# Shaping a nanobody against an ArsR-type helix-turn-helix protein

A tyrosine projects from a helix at the heart of the site studied here, close to a phenylalanine and a loop rich in glycine and arginine. The site belongs to an HTH ArsR-type domain-containing protein from Microbacterium, and the binder is a nanobody. All structures and binding effects described here are computed predictions, not experimental findings.

Target sequence: MIGANPIRASIVRLLAQSSEPKTTGDIERELGGVTYQTVFRHIRELEAEGIVTSNARENRGGQRVLYTVDRDALRRELDEYSRYLLGESHEGDDAI

Starting nanobody: EVQLVESGGGLVQAGGSLRLSCVASGITVSDYPFAWYRQPPGNERDWVATIYLDGINYADSVKGRFTVSRDNAKNTLYLQMNSLEPEDTATYYCWDDYNDIWGQGTLVTVSS

Here is the predicted structure of the unmutated complex.
């Protein structure tokens, strides 16, 4: 869960507050106190989960990889977790 | 004080092979992403390959012919170039993505 991991939450907050996309190095430098490898791992996991998006569609070459947050995806995840905690969530396929 | 020094360029016949080296100082090559670019005479720099912490990506034009590797003990990146063609003629640069630092380049000339 994003909110339960302070490093992941800090990455998402930094990206959400930024007017410009950021590289993994930008994120590492601005957060401070974490390694590049730690930021790299978390940002790739966030991208795989759909919370963060990048300009690297098929392969990750030919340009610097720049990340932004997908605010709608983030809101959906937080809403699902909120409903779960409140005993309201049973996200079955019957909502389709 | 990050420095990258490319070497290994030279004149080679079409169909030949060449290995380029990029010796890094001030940064550990295994911990950060690095790339190879090339600049053909009179043209812009073209991307060749990028080595990330989790894999390597190649430009379509070099895929299958070029291989990137690291030697962590020597803090060195390599570009193995096989099946060279005249259109591979260029100055080759390594690039430190993390710091946005370029090496000086090494010239590769492929004769027909």

Residues are numbered sequentially along each chain, without an antibody numbering scheme. In the starting model, the binder's Tyr32, Pro33, Leu53 and Tyr98 surround target Tyr36, while its Asp54 and Asp97 pair with target Arg44 and Arg64. Each round modifies the current lead, initially this design.

## 1. Tyr98Trp

With Tyr98Trp, predicted affinity is sharply down. In CDR3, Tyr98 rests against target Gly25, Glu28 and Tyr36 and hydrogen-bonds to Glu28. Tryptophan is bulkier and lacks the hydroxyl, so it may fit this helical surface poorly. The variant cannot be placed reliably on the target.

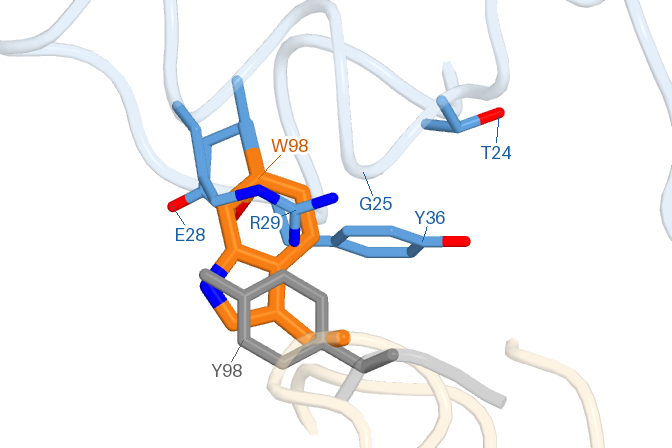
Tyr98Trp beside target Gly25, Glu28 and Tyr36, with the old side chain gray, the new one orange and target residues blue. Each close-up shows one of several predicted models, with close polar atoms joined by dashes; some don't hold up in repeat predictions, and the text doesn't count them.

## 2. Asn57Ser

Variant Asn57Ser has a predicted affinity similar to the current lead's. Asn57, in CDR2, only grazes target Asn59, and serine brushes Arg60 and Gly61 instead. Neither small polar side chain engages the loop much, and asparagine stays.

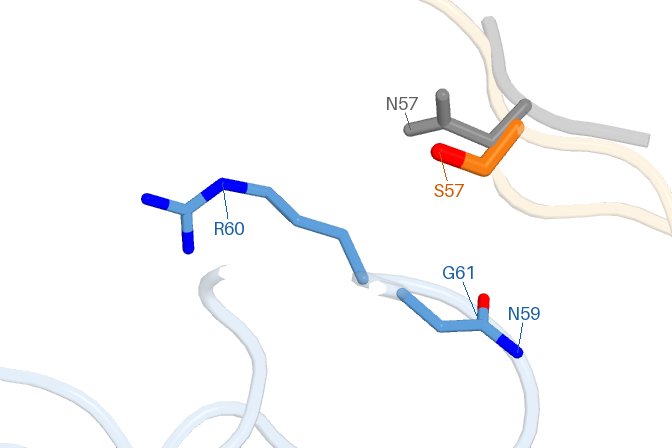
Asn57Ser near target Asn59, Arg60 and Gly61.

## 3. Tyr98Arg

The binder bearing Tyr98Arg is predicted to underperform the current lead by far. Arginine could in principle pair with target Glu28, but no dependable binding geometry emerges. A flexible charged chain is probably a poor replacement for the ring against target Gly25 and Tyr36.

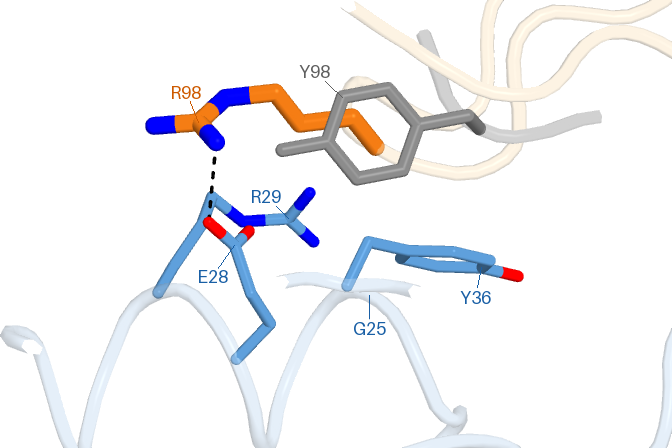
Tyr98Arg with target Gly25, Glu28, Arg29 and Tyr36.

## 4. Asn57Glu and Tyr98Asn

With Asn57Glu and Tyr98Asn together, predicted affinity is down, and the binder's placement is uncertain. Glutamate adds charge beside the target loop, while asparagine removes the ring at 98. Earlier rounds make the missing ring a plausible cause, but the effects cannot be separated.

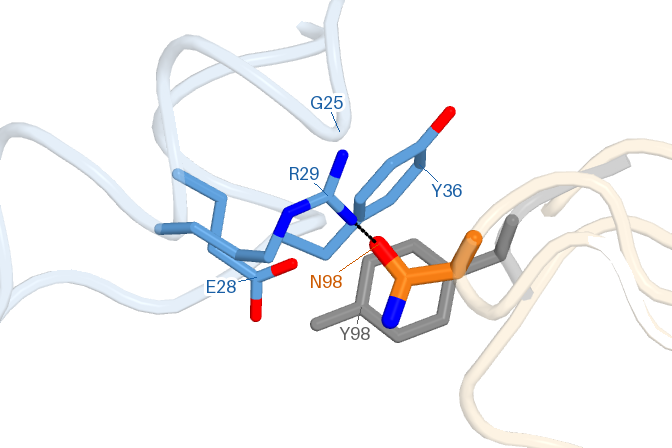
Tyr98Asn with target Gly25, Glu28, Arg29 and Tyr36.

## 5. Asp54Gln and Asn57Tyr

The variant combining Asp54Gln and Asn57Tyr has much lower predicted affinity than the current lead. Asp54, in CDR2, lies against target Phe40 and forms a salt bridge with Arg44, which neutral glutamine cannot reproduce. Tyrosine also adds bulk at 57. The modelled complex is too uncertain to assign responsibility.

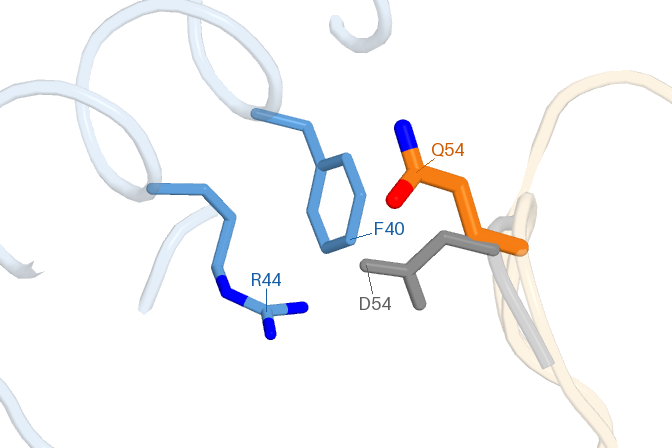
Asp54Gln beside target Phe40 and Arg44.

## 6. Tyr52Ser and Tyr98His

The binder bearing Tyr52Ser and Tyr98His is predicted to underperform the current lead. Serine removes a CDR2 ring that only skims target Arg44, Gln63 and Val65. Histidine keeps a ring at 98 but may be too short to reach target Glu28. No reliable complex results, and either substitution could contribute.

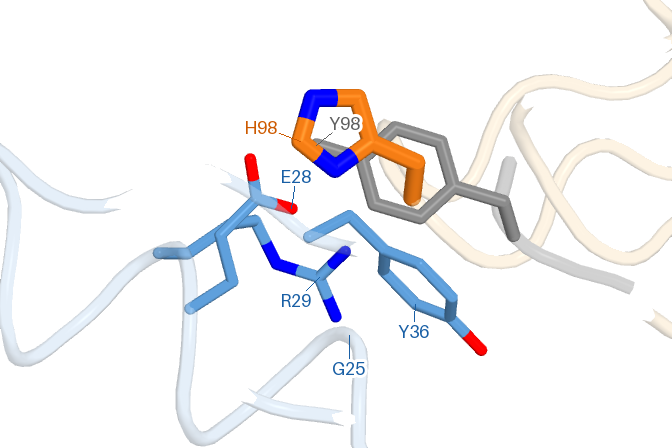
Tyr98His with target Gly25, Glu28, Arg29 and Tyr36.

## 7. Asn57His

With Asn57His, predicted affinity is up, and the variant becomes the current lead. Where asparagine scarcely met target Asn59, histidine packs against Arg60, plausibly because its flat ring offers the arginine a broader surface. Elsewhere, the binder's Tyr98 gains contact with target Arg29.

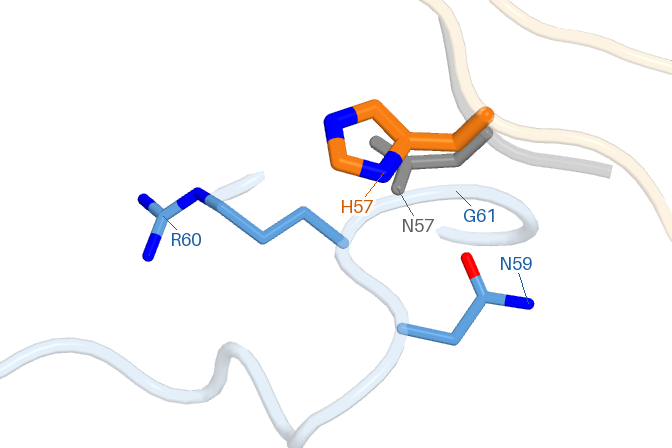
Asn57His beside target Asn59, Arg60 and Gly61.

## 8. Tyr52Pro and His57Asn

The variant combining Tyr52Pro and His57Asn has far lower predicted affinity than the current lead. In that lead, Tyr52 contacts target Phe40 and Arg60 and hydrogen-bonds to the Arg60 backbone. The pair removes both rings that meet Arg60, and proline may also distort CDR2. No trustworthy arrangement is found. Since asparagine at 57 merely restores the starting residue, proline probably adds to the loss.

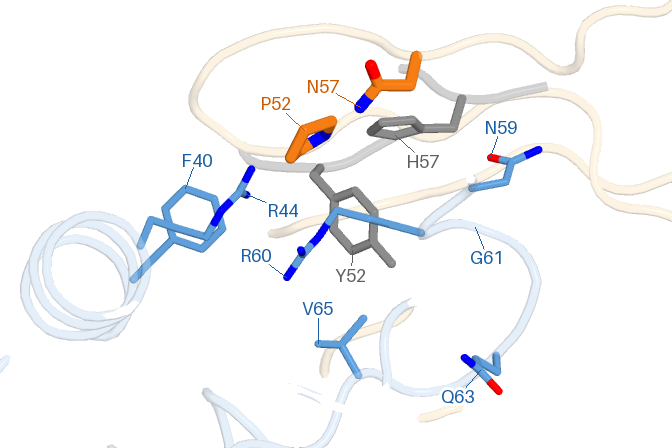
Tyr52Pro and His57Asn with target Phe40, Arg60 and Val65.

## 9. Asp31Asn

The binder bearing Asp31Asn is predicted to perform like the current lead. This CDR1 residue touches target Gln37 either way, and the asparagine variant adds a backbone hydrogen bond to it. The negative charge therefore seems dispensable, although aspartate is retained.

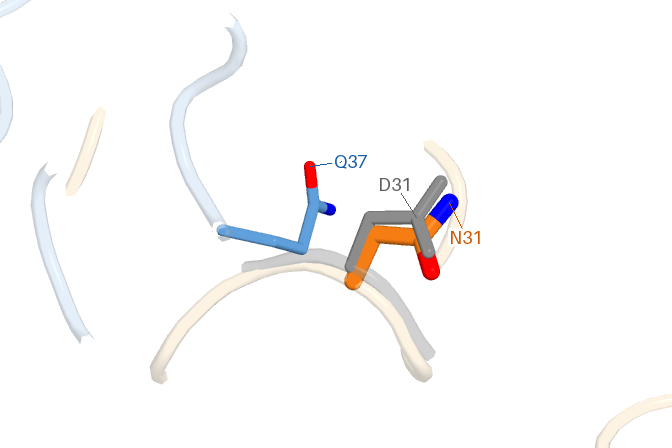
Asp31Asn beside target Gln37.

## 10. Asp31Ser and Asp54Gln

With Asp31Ser and Asp54Gln together, predicted affinity is sharply down, and the binding mode is unresolved. Serine shortens the side chain beside target Gln37, while glutamine again removes the charge facing Arg44. The recurrence points toward the salt bridge, though Asp54Gln is never tested alone.

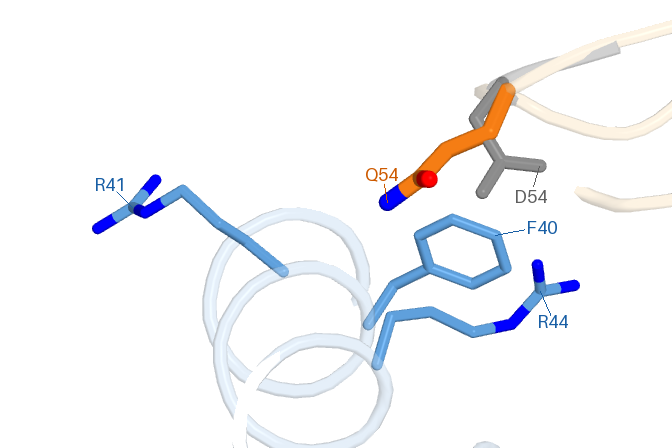
Asp54Gln near target Phe40, Arg41 and Arg44, with the variant laid onto the earlier design's pose.

## 11. Asp97Lys

Variant Asp97Lys has much lower predicted affinity than the current lead. In CDR3, Asp97 holds target Arg64 through a salt bridge and a backbone hydrogen bond. Lysine would bring like charges together, a likely reason why the variant finds no convincing position.

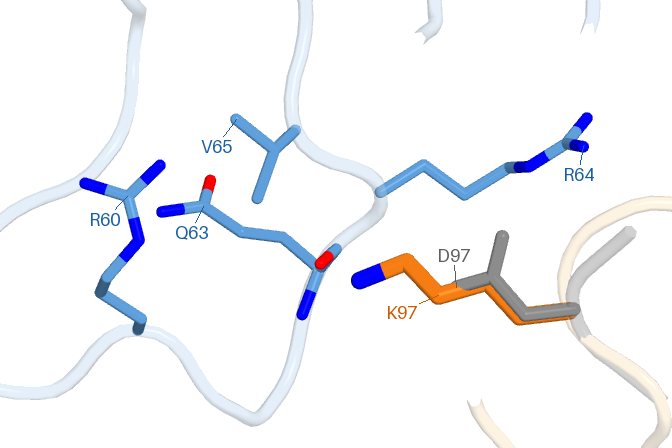
Asp97Lys near target Arg60, Gln63, Arg64 and Val65, with the variant laid onto the earlier design's pose.

## 12. Tyr52Phe

The binder bearing Tyr52Phe is predicted to outperform the current lead, and replaces it. Removing the hydroxyl sacrifices the hydrogen bond to the target's Arg60 backbone. The ring stays against Arg60 and now packs on Val65 in place of Phe40. Nonpolar packing appears to matter more here than that bond.

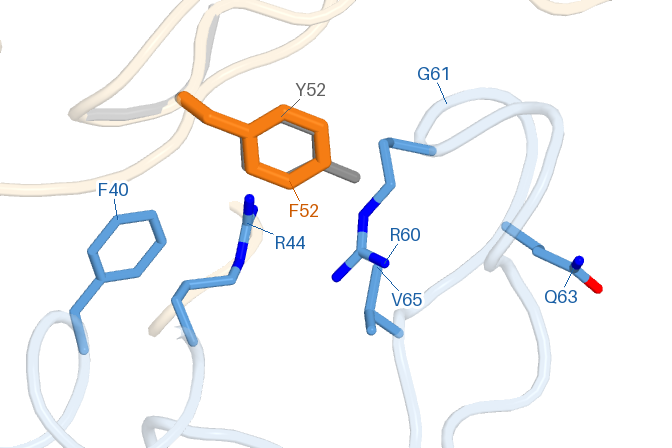
Tyr52Phe among target Phe40, Arg60 and Val65.

## 13. Asp31Arg and Pro33Asp

With Asp31Arg and Pro33Asp together, predicted affinity is up, and both are carried forward. Asp31 had packed against target Gln37 and made a backbone hydrogen bond to it, whereas Arg31 only brushes Tyr36 and Gln37. Asp33 keeps proline's contact with target Tyr36, adds a hydrogen bond to it and reaches Phe40.

Elsewhere, the binder's Phe52 meets target Phe40, and its Asp100 gains packing and a salt bridge with Arg64. Asp33 has the richer contacts of the two new residues, but neither can be credited separately.

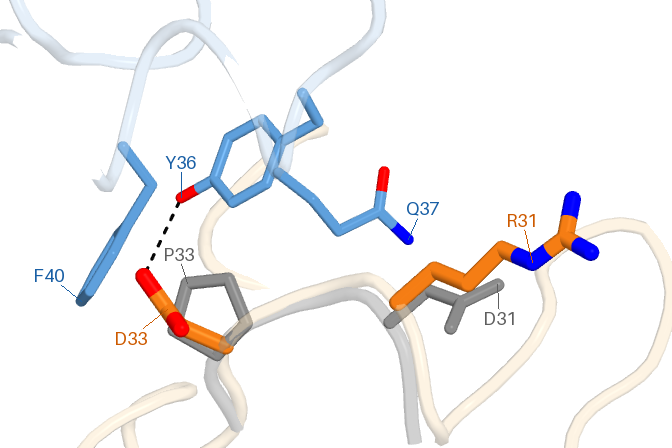
Asp31Arg and Pro33Asp beside target Tyr36, Gln37 and Phe40.

## 14. Phe52Gln

Variant Phe52Gln has lower predicted affinity than the current lead. Glutamine still touches target Phe40 and gains a hydrogen bond to Arg44, but gives up Arg60 and Val65. The binder's Asp33 also loses contact with Phe40. The new polar bond apparently cannot compensate for the ring's packing.

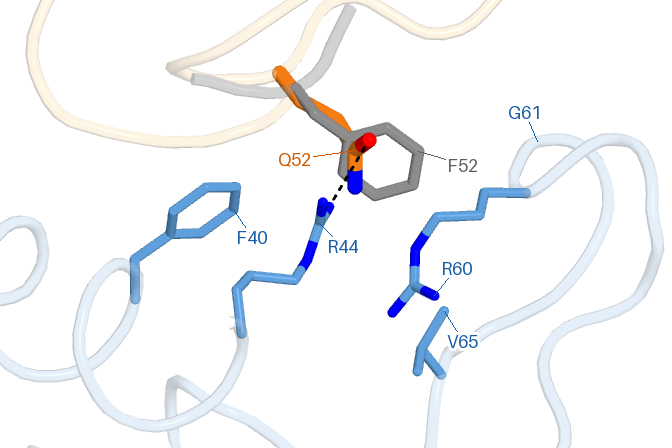
Phe52Gln among target Phe40, Arg44, Arg60 and Val65.

## 15. Phe52Trp

The binder bearing Phe52Trp is predicted to perform like the current lead, so phenylalanine stays. Tryptophan preserves the contacts with target Phe40, Arg60 and Val65 and hydrogen-bonds to the Arg60 backbone. The binder's His57 gains contact with Asn59, but its Asp100 loses the salt bridge to Arg64. These changes may offset one another.

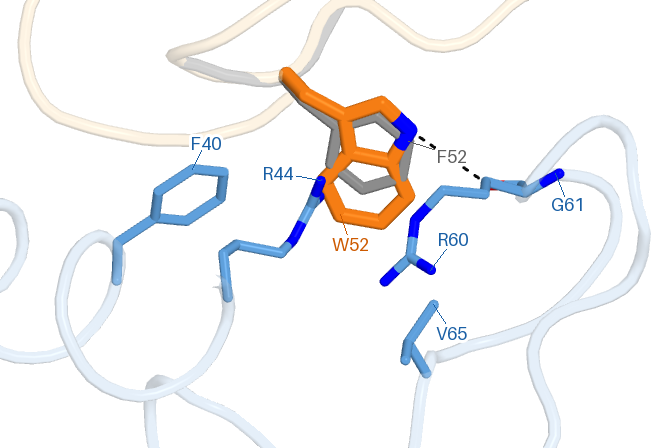
Phe52Trp among target Phe40, Arg60 and Val65.

## 16. Asp100Gln

With Asp100Gln, predicted affinity is down, and the substitution is not kept. Aspartate at this CDR3 position packs and pairs with target Arg64, whereas glutamine hardly reaches it. The binder's Trp95 also loses its packing on Arg64, and Asp97 loses its salt bridge and backbone hydrogen bond. Asp100 may thus help hold the arginine where its neighbours can engage it.

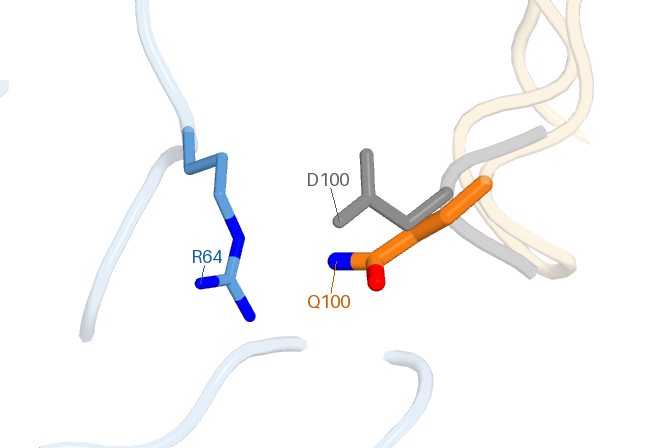
Asp100Gln beside target Arg64.

## What the target wants from a binder

The best design overall is the lead from round 13, carrying Asp31Arg, Pro33Asp, Tyr52Phe and Asn57His. Its interface is modelled with confidence, and its predicted binding is far better than that of the starting nanobody.

Final nanobody: EVQLVESGGGLVQAGGSLRLSCVASGITVSRYDFAWYRQPPGNERDWVATIFLDGIHYADSVKGRFTVSRDNAKNTLYLQMNSLEPEDTATYYCWDDYNDIWGQGTLVTVSS

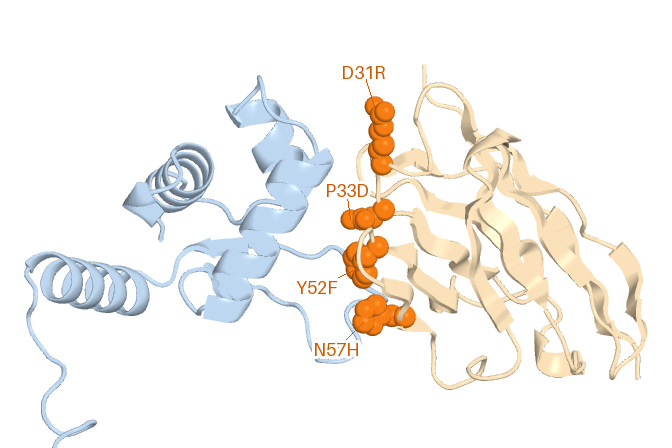
The final complex, with the target pale blue, the binder pale orange and the side chains that differ from the start as orange spheres.

Along the target's helices, the predictions favor tyrosine at binder position 98, where it covers Gly25, Glu28, Arg29 and Tyr36 and hydrogen-bonds to Glu28. They also favor Asp33 against target Tyr36 and Phe40, though only tested together with Arg31. Position 31 itself makes light contact and seems tolerant. The binder's Tyr32 and Leu53 complete the packing around Tyr36, but are never varied.

At the target's loop, the predictions favor rings: phenylalanine or tryptophan at binder position 52, between Phe40, Arg60 and Val65, and histidine at 57, against Arg60. The binder's Trp47 and Trp95, also unvaried, rest on this loop as well. Acidic side chains are favored at 97 and 100, facing target Arg64, and, on less direct evidence, at 54, facing Arg44.

The predictions argue against replacing Tyr98, neutralizing or reversing the charges opposite target Arg44 and Arg64, and giving up the ring at 52, even for a new hydrogen bond.